# Tuning a minibinder against an XRE family regulator

The target is an XRE family transcriptional regulator from Maricaulis maris, possibly one domain of it: MECGLLGHQFPLQIDQHVGARLRVGRIEFCLSQEALGERFGVSFHQIQKYERGAYRISASRLFVLANALLVPVQFFFDGLDDDGPQSAGSEDTDLYRFIASSAGVTLALAFSRIGNHEIRQRVIDLVHALAKQDGL

The starting design is a minibinder of 79 residues: SSKPIDPEYITIKPSRAKDGTITVIVNEMTLKLPKGATMDDVLDKAPDKAAKKIPDDKEFYIFMLAIEENPELAAFLAQ

Modelled complex:
């Protein structure tokens, strides 16, 4: 009986996502893989490995690639958190107290099991509505 | 060989010439490095050369991992 792992490490899903974003940015900047490679000092073969997520891109190389494609570094991570709400900055004090509580941990774990972004947003909206009602 | 690359079958043989230049032979791949080269220099040059020789992404990944995590190579370069 063969397990699903063949004794090889697959690239992380993050590396595959970043590689896909690199391809989008390159195409939108109208560069061939060879042209991007020349700018970056590597062959198109290495650019292909990056774009397919077959090799991780170091943070320093990602910074150089961002500059070469005239995008912010965040560009490569856009879409990774489609399953969650956008962060907007929050007060650490109130959130920390809640997270440290038994109720906070229980709710956080339950919420984390919700993968659908729209369902997560509905839960957040419900909590906000209930909070208004409770505060009278 | 047509088999998937296994890190246990990847052979890495570093050496230094009289002038201090470094040669690292990884299976059938040869890297020529300047005097004083570090693991960073290896990892800067090896992926490009390996990508040209190893079309399969999984074999390429395993090959690079074997280089990056080889303690004998790391010790050699640190001398």

The site combines helical target residues, including H45, Q46, K49, R52 and R61, with loop residues such as V42, S43, A54, Y55 and R56. It offers positive charge alongside aromatic surface, and the binder meets it with its first two helices and the loop between them.

All structures here are computed, and every verdict on binding is a prediction rather than a measurement. Each candidate is built on, and compared with, the best design so far, called the incumbent.

## 1. P to E at position 55

The binder's P55 lies in the connecting loop, where its backbone hydrogen-bonds to target K49. Engineered into the starting design, the swap is predicted to loosen binding. No reliable pose emerges. A backbone bond need not depend on the side chain, so the contacts alone do not explain the loss.

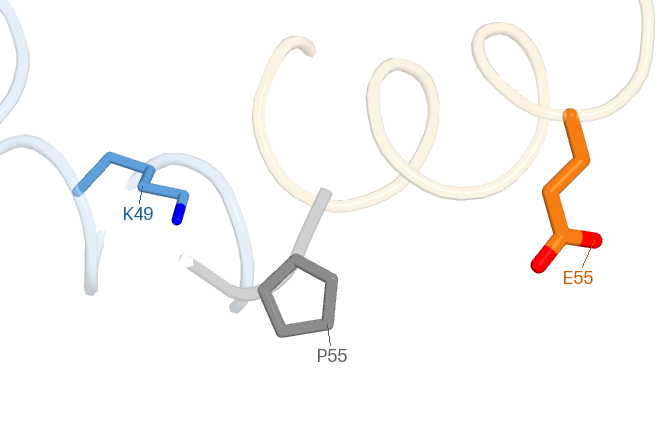
P to E at position 55, overlaid on the incumbent's pose near K49, with the old side chain gray, the new one orange and target residues blue. Dashes in these pictures mark polar contacts in a single prediction; the text counts only contacts that most of the models share.

## 2. F to E at position 60

F60, in the binder's second helix, rests against target K49, A54 and Y55. The predicted outcome is a loss of affinity, with no dependable pose. Glutamate probably cannot replace the broad nonpolar face that the ring presents to this patch.

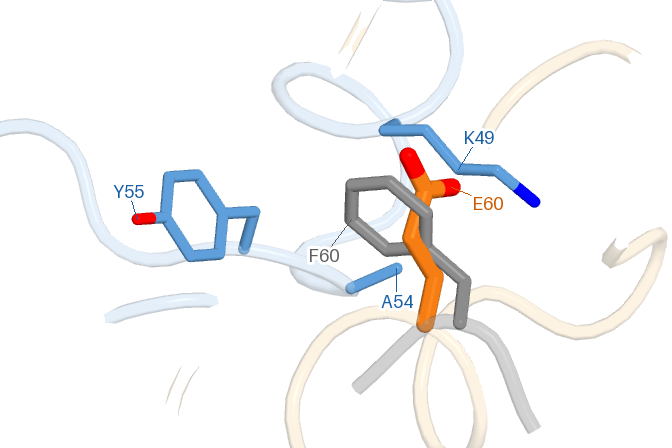
F to E at position 60, overlaid on the incumbent's pose beside K49, A54 and Y55.

## 3. I to M at position 54, D to R at position 56

Both are binder loop residues: I54 bonds to target K49 through its backbone, and D56 grazes the same lysine. With these swaps, the candidate likely ranks below the incumbent as a binder. Its placement is uncertain. An arginine near K49 could be repelled, though the methionine may also contribute.

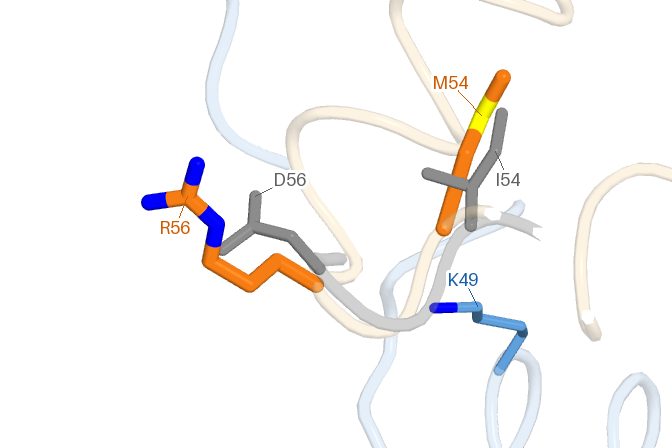
I to M at position 54 and D to R at position 56, overlaid on the incumbent's pose near K49.

## 4. D to N at position 48

D48, in the binder's first helix, lies against target V42 and S43 and hydrogen-bonds to S43 and Q46. If this swap is made, binding is likely to be better, and the candidate becomes the incumbent.

N48 keeps the hydrogen bonds and the V42 contact, while binder Y61 now meets target F10 and binder L65 meets target H8. The neutral amide may let the binder settle differently, bringing in its second helix.

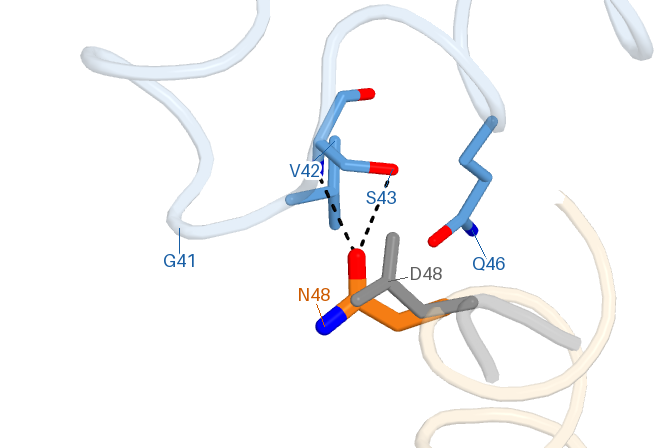
D to N at position 48, with target G41, V42, S43 and Q46.

## 5. L to K at position 43, K to E at position 58

Binder L43 only brushes target Y55 and R56, while binder K58 leans on target F10. This form is expected to grip the target far less tightly, and it has no convincing pose. Lysine near R56 may be unwelcome, and glutamate offers F10 less hydrocarbon, but the effects cannot be separated.

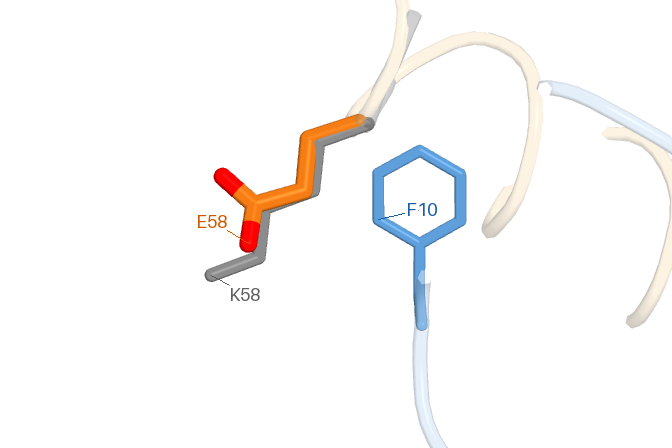
K to E at position 58, overlaid on the incumbent's pose beside F10.

## 6. N to L at position 48, A to G at position 51, L to R at position 65

Binder N48 hydrogen-bonds to target S43 and Q46, A51 nestles against target H45, Q46 and K49, and L65 touches target H8. Computationally, this candidate binds much less favorably than the incumbent. The model cannot place it reliably. Leucine has no side-chain hydrogen bonds, glycine removes a snug methyl group, and arginine adds positive charge, so any of them could be responsible.

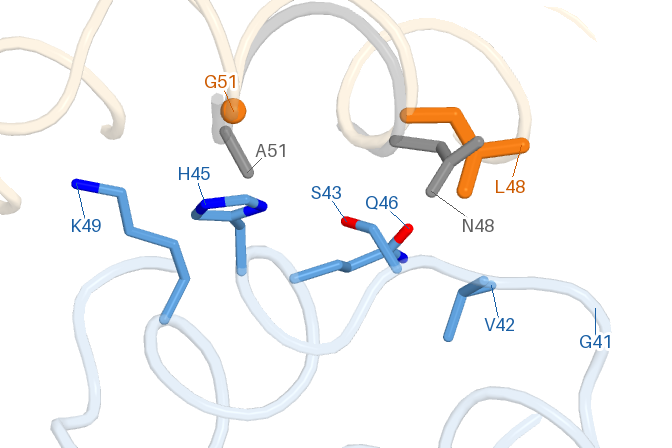
N to L at position 48 and A to G at position 51, overlaid on the incumbent's pose with G41, V42, S43, H45, Q46 and K49.

## 7. L to F at position 43, E to I at position 68

Binder L43 sits at the fringe of target Y55 and R56, whereas E68 hydrogen-bonds to Y55 and forms a salt bridge with R56. Introduced together, the swaps are predicted to loosen binding sharply, leaving no settled pose. Isoleucine can make neither polar interaction, a plausible cause, although the bulkier F43 may also matter.

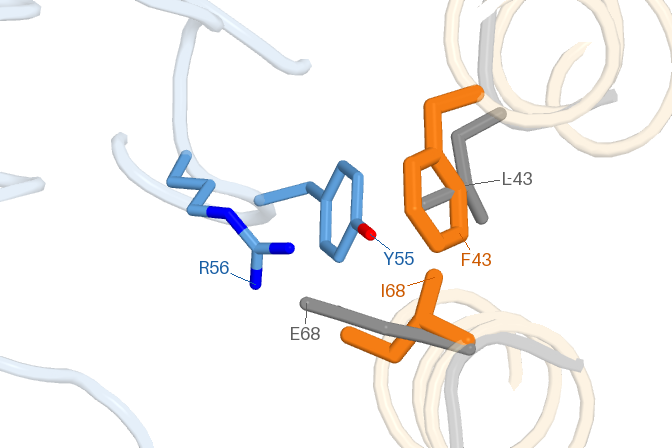
L to F at position 43 and E to I at position 68, overlaid on the incumbent's pose near Y55 and R56.

## 8. K to H at position 52, D to E at position 57

Binder K52 lies against target H45. D57, in the second helix, forms salt bridges with target K49 and R52 and touches A54. The prediction is a large loss of affinity, without a trustworthy pose. Glutamate keeps the charge, so its extra length may be at fault, or histidine may fit poorly against H45.

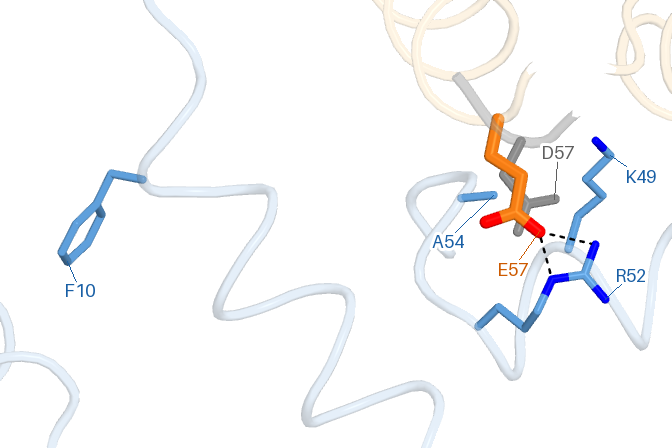
D to E at position 57, with target F10, K49, R52 and A54.

## 9. D to Y at position 44, P to K at position 55

Binder D44 holds target R61 through a salt bridge and a backbone hydrogen bond, and P55 makes its backbone bond to target K49. With both swaps, the candidate likely ranks far below the incumbent. Its pose is unresolved. Removing an acid and adding a base probably both sit badly with this positive surface.

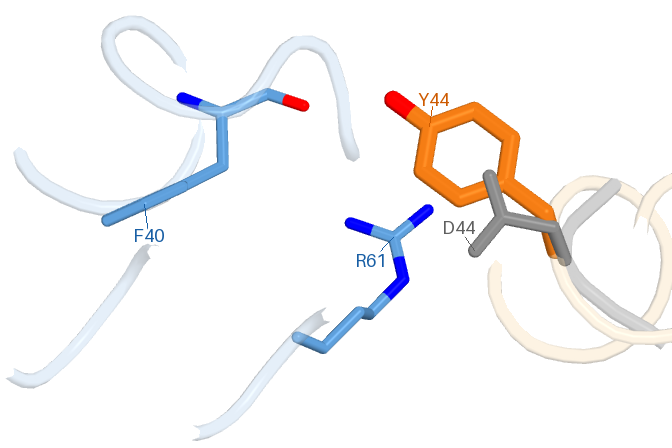
D to Y at position 44, overlaid on the incumbent's pose near F40 and R61.

## 10. A to S at position 51, D to Q at position 56, E to L at position 68

Binder A51 fits against target H45, Q46 and K49, D56 skims K49, and E68 engages target Y55 and R56. If these swaps are made, binding is likely to be much poorer. No clear pose results. Lost negative charge is a reasonable suspect, as is a hydroxyl in the close quarters around position 51.

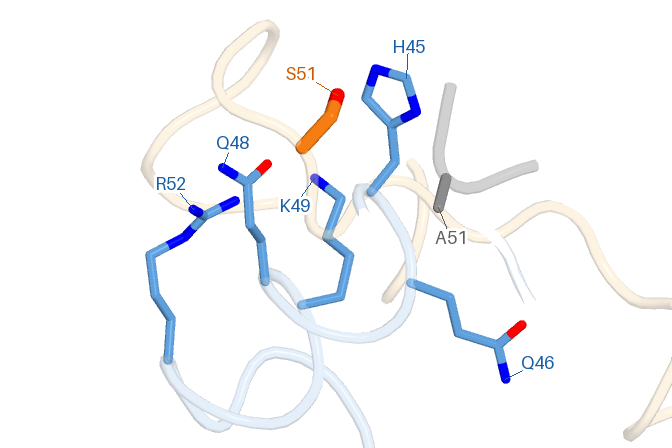
A to S at position 51, overlaid on the incumbent's pose with H45, Q46, Q48, K49 and R52.

## 11. M to Q at position 64

M64, in the binder's second helix, lies against the ring of target Y55. The glutamine form is predicted to grip far less tightly, and cannot be positioned with confidence. The side chains are similar in length, which suggests that the ring favors methionine's nonpolar, polarizable character.

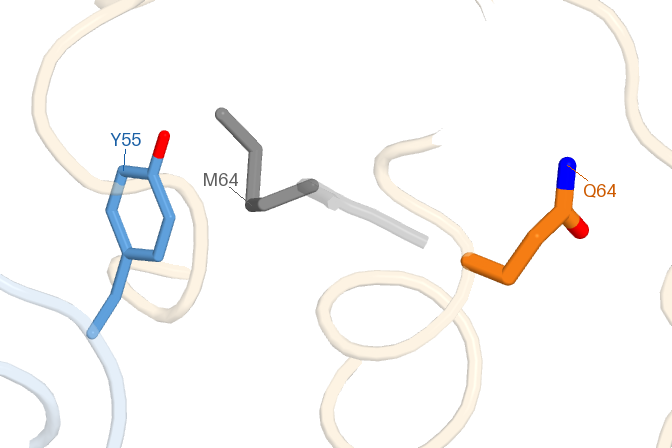
M to Q at position 64, overlaid on the incumbent's pose beside Y55.

## 12. N to S at position 48, F to Y at position 60, L to F at position 65

Binder N48 bonds to target S43 and Q46, F60 covers target K49, A54 and Y55, and L65 contacts target H8. Computationally, the candidate binds far less favorably, with no credible pose. Serine may fall short of its partners, or either larger side chain may crowd the interface.

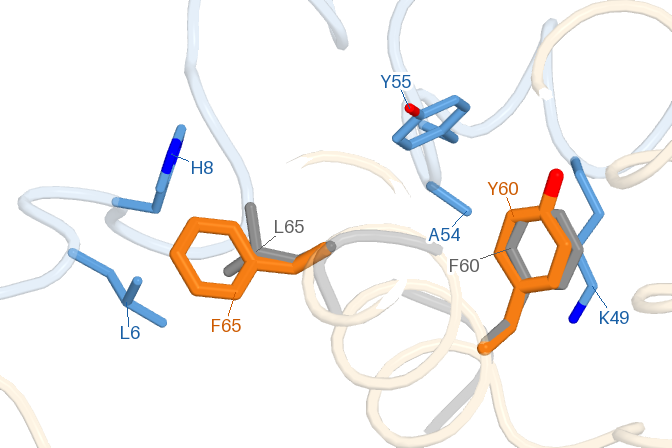
F to Y at position 60 and L to F at position 65, overlaid on the incumbent's pose with L6, H8, K49, A54 and Y55.

## 13. P to G at position 47, P to E at position 55, L to S at position 65

Binder P47, in the first helix, presses on target Q46. P55 bonds through its backbone to target K49, and L65 touches target H8. Engineered into the incumbent, these swaps are predicted to tighten binding greatly, and all are carried forward.

G47 only grazes Q46, S65 only grazes target Y55, and E55 keeps the backbone bond. Binder N48 loses its bond to Q46, but binder D40 gains a salt bridge with target R56 and contact with target S58, to which binder D44 now hydrogen-bonds. Replacing the prolines may let the first helix reseat. No swap can be credited individually, and since E55 alone fared worse in candidate 1, its effect seems to depend on context.

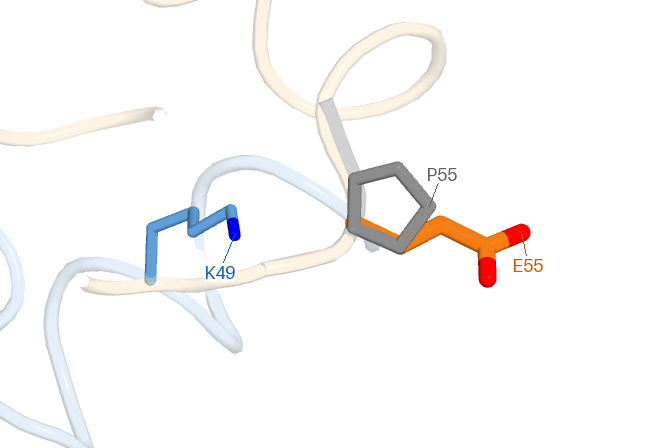
P to E at position 55, with target K49.

## 14. N to D at position 48, K to L at position 53

Binder N48 touches target V42 and hydrogen-bonds to S43, while K53 has no steady partner on the target. The predicted outcome is a gain of affinity, and this candidate becomes the incumbent.

D48 gives up the S43 bonds for a salt bridge with target R61, and L53 makes no lasting contact. This reverses the swap of candidate 4, perhaps because a reseated helix brings R61 within reach. Removing the charge of K53 could also help.

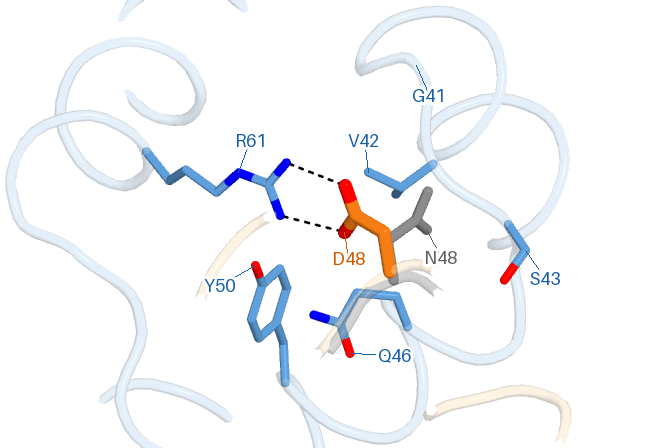
N to D at position 48, with target G41, V42, S43, Q46, Y50 and R61.

## 15. M to Q at position 64

In the new incumbent, binder M64 still rests on target Y55. With glutamine here, the candidate likely ranks far lower as a binder. This time Q64 is modelled against Y55, so contact alone is apparently insufficient: the amide probably pays a price for shedding water that methionine avoids.

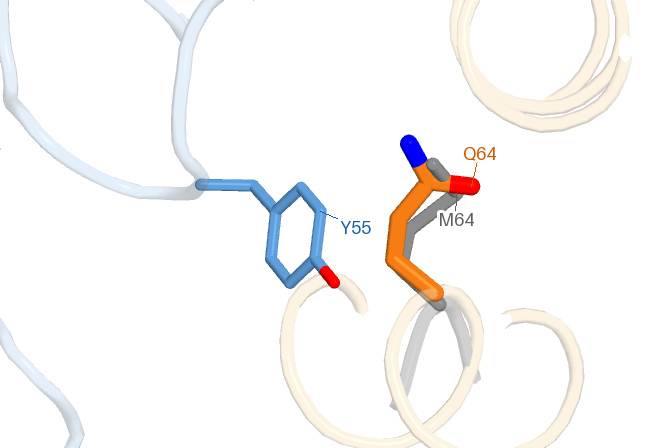
M to Q at position 64, with target Y55.

## 16. L to F at position 33, M to Q at position 64, F to L at position 76

Binder L33, in the third strand, and F76, in the third helix, have no steady target contacts, while M64 lies on Y55. If these swaps are made, binding is likely to be much poorer.

Q64 stays on Y55, and F33 and L76 gain no stable partners. Binder D48 trades target R61 for S43, and binder D44 trades target S58 for Y50. The glutamine caused a large predicted loss by itself, so it is the likeliest cause here.

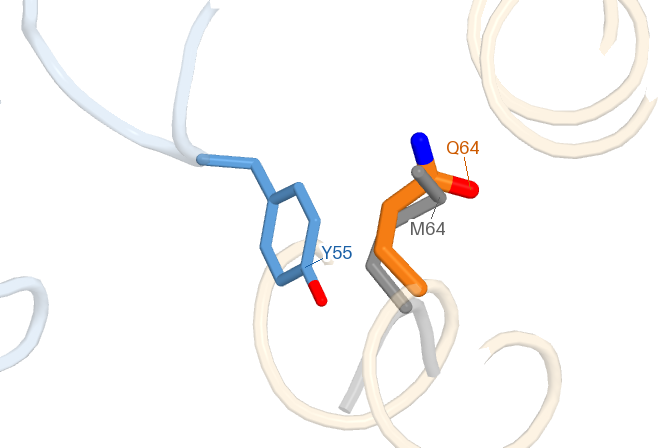
M to Q at position 64 in this candidate, with target Y55.

## What the target wants

The best design is candidate 14, predicted to bind far better than the start through a confidently modelled interface: SSKPIDPEYITIKPSRAKDGTITVIVNEMTLKLPKGATMDDVLDKAGDKAAKLIEDDKEFYIFMSAIEENPELAAFLAQ

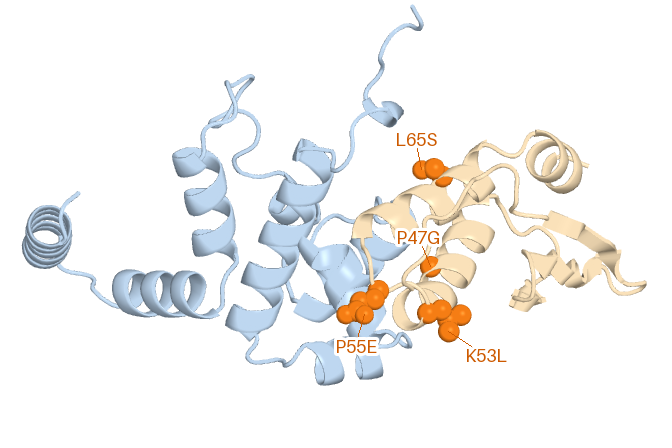
The final complex, with the target pale blue, the binder pale orange and side chains that differ from the start as orange spheres.

Relative to the start, it carries G47, L53, E55 and S65, a set whose members were not individually shown to help.

The predictions favor acids facing the target's bases: binder D40 and E68 at R56, D44 and D48 at R61, and D57 at K49 and R52. Position 48 depends on the pose, with asparagine favored early and aspartate in the final setting.

They also favor nonpolar cover for target Y55 from binder F60, Y61 and M64, with K58 and Y61 against target F10. A small A51 fits against target H45 and Q46, K52 lies on H45, and the backbone at binder positions 54 and 55 holds target K49.

The clearest things to avoid are glutamine at position 64 and glutamate at position 60. Evidence from combined swaps also argues, less directly, against removing the acids at 44 and 68, lengthening D57, altering A51 or adding positive charge near this already basic site.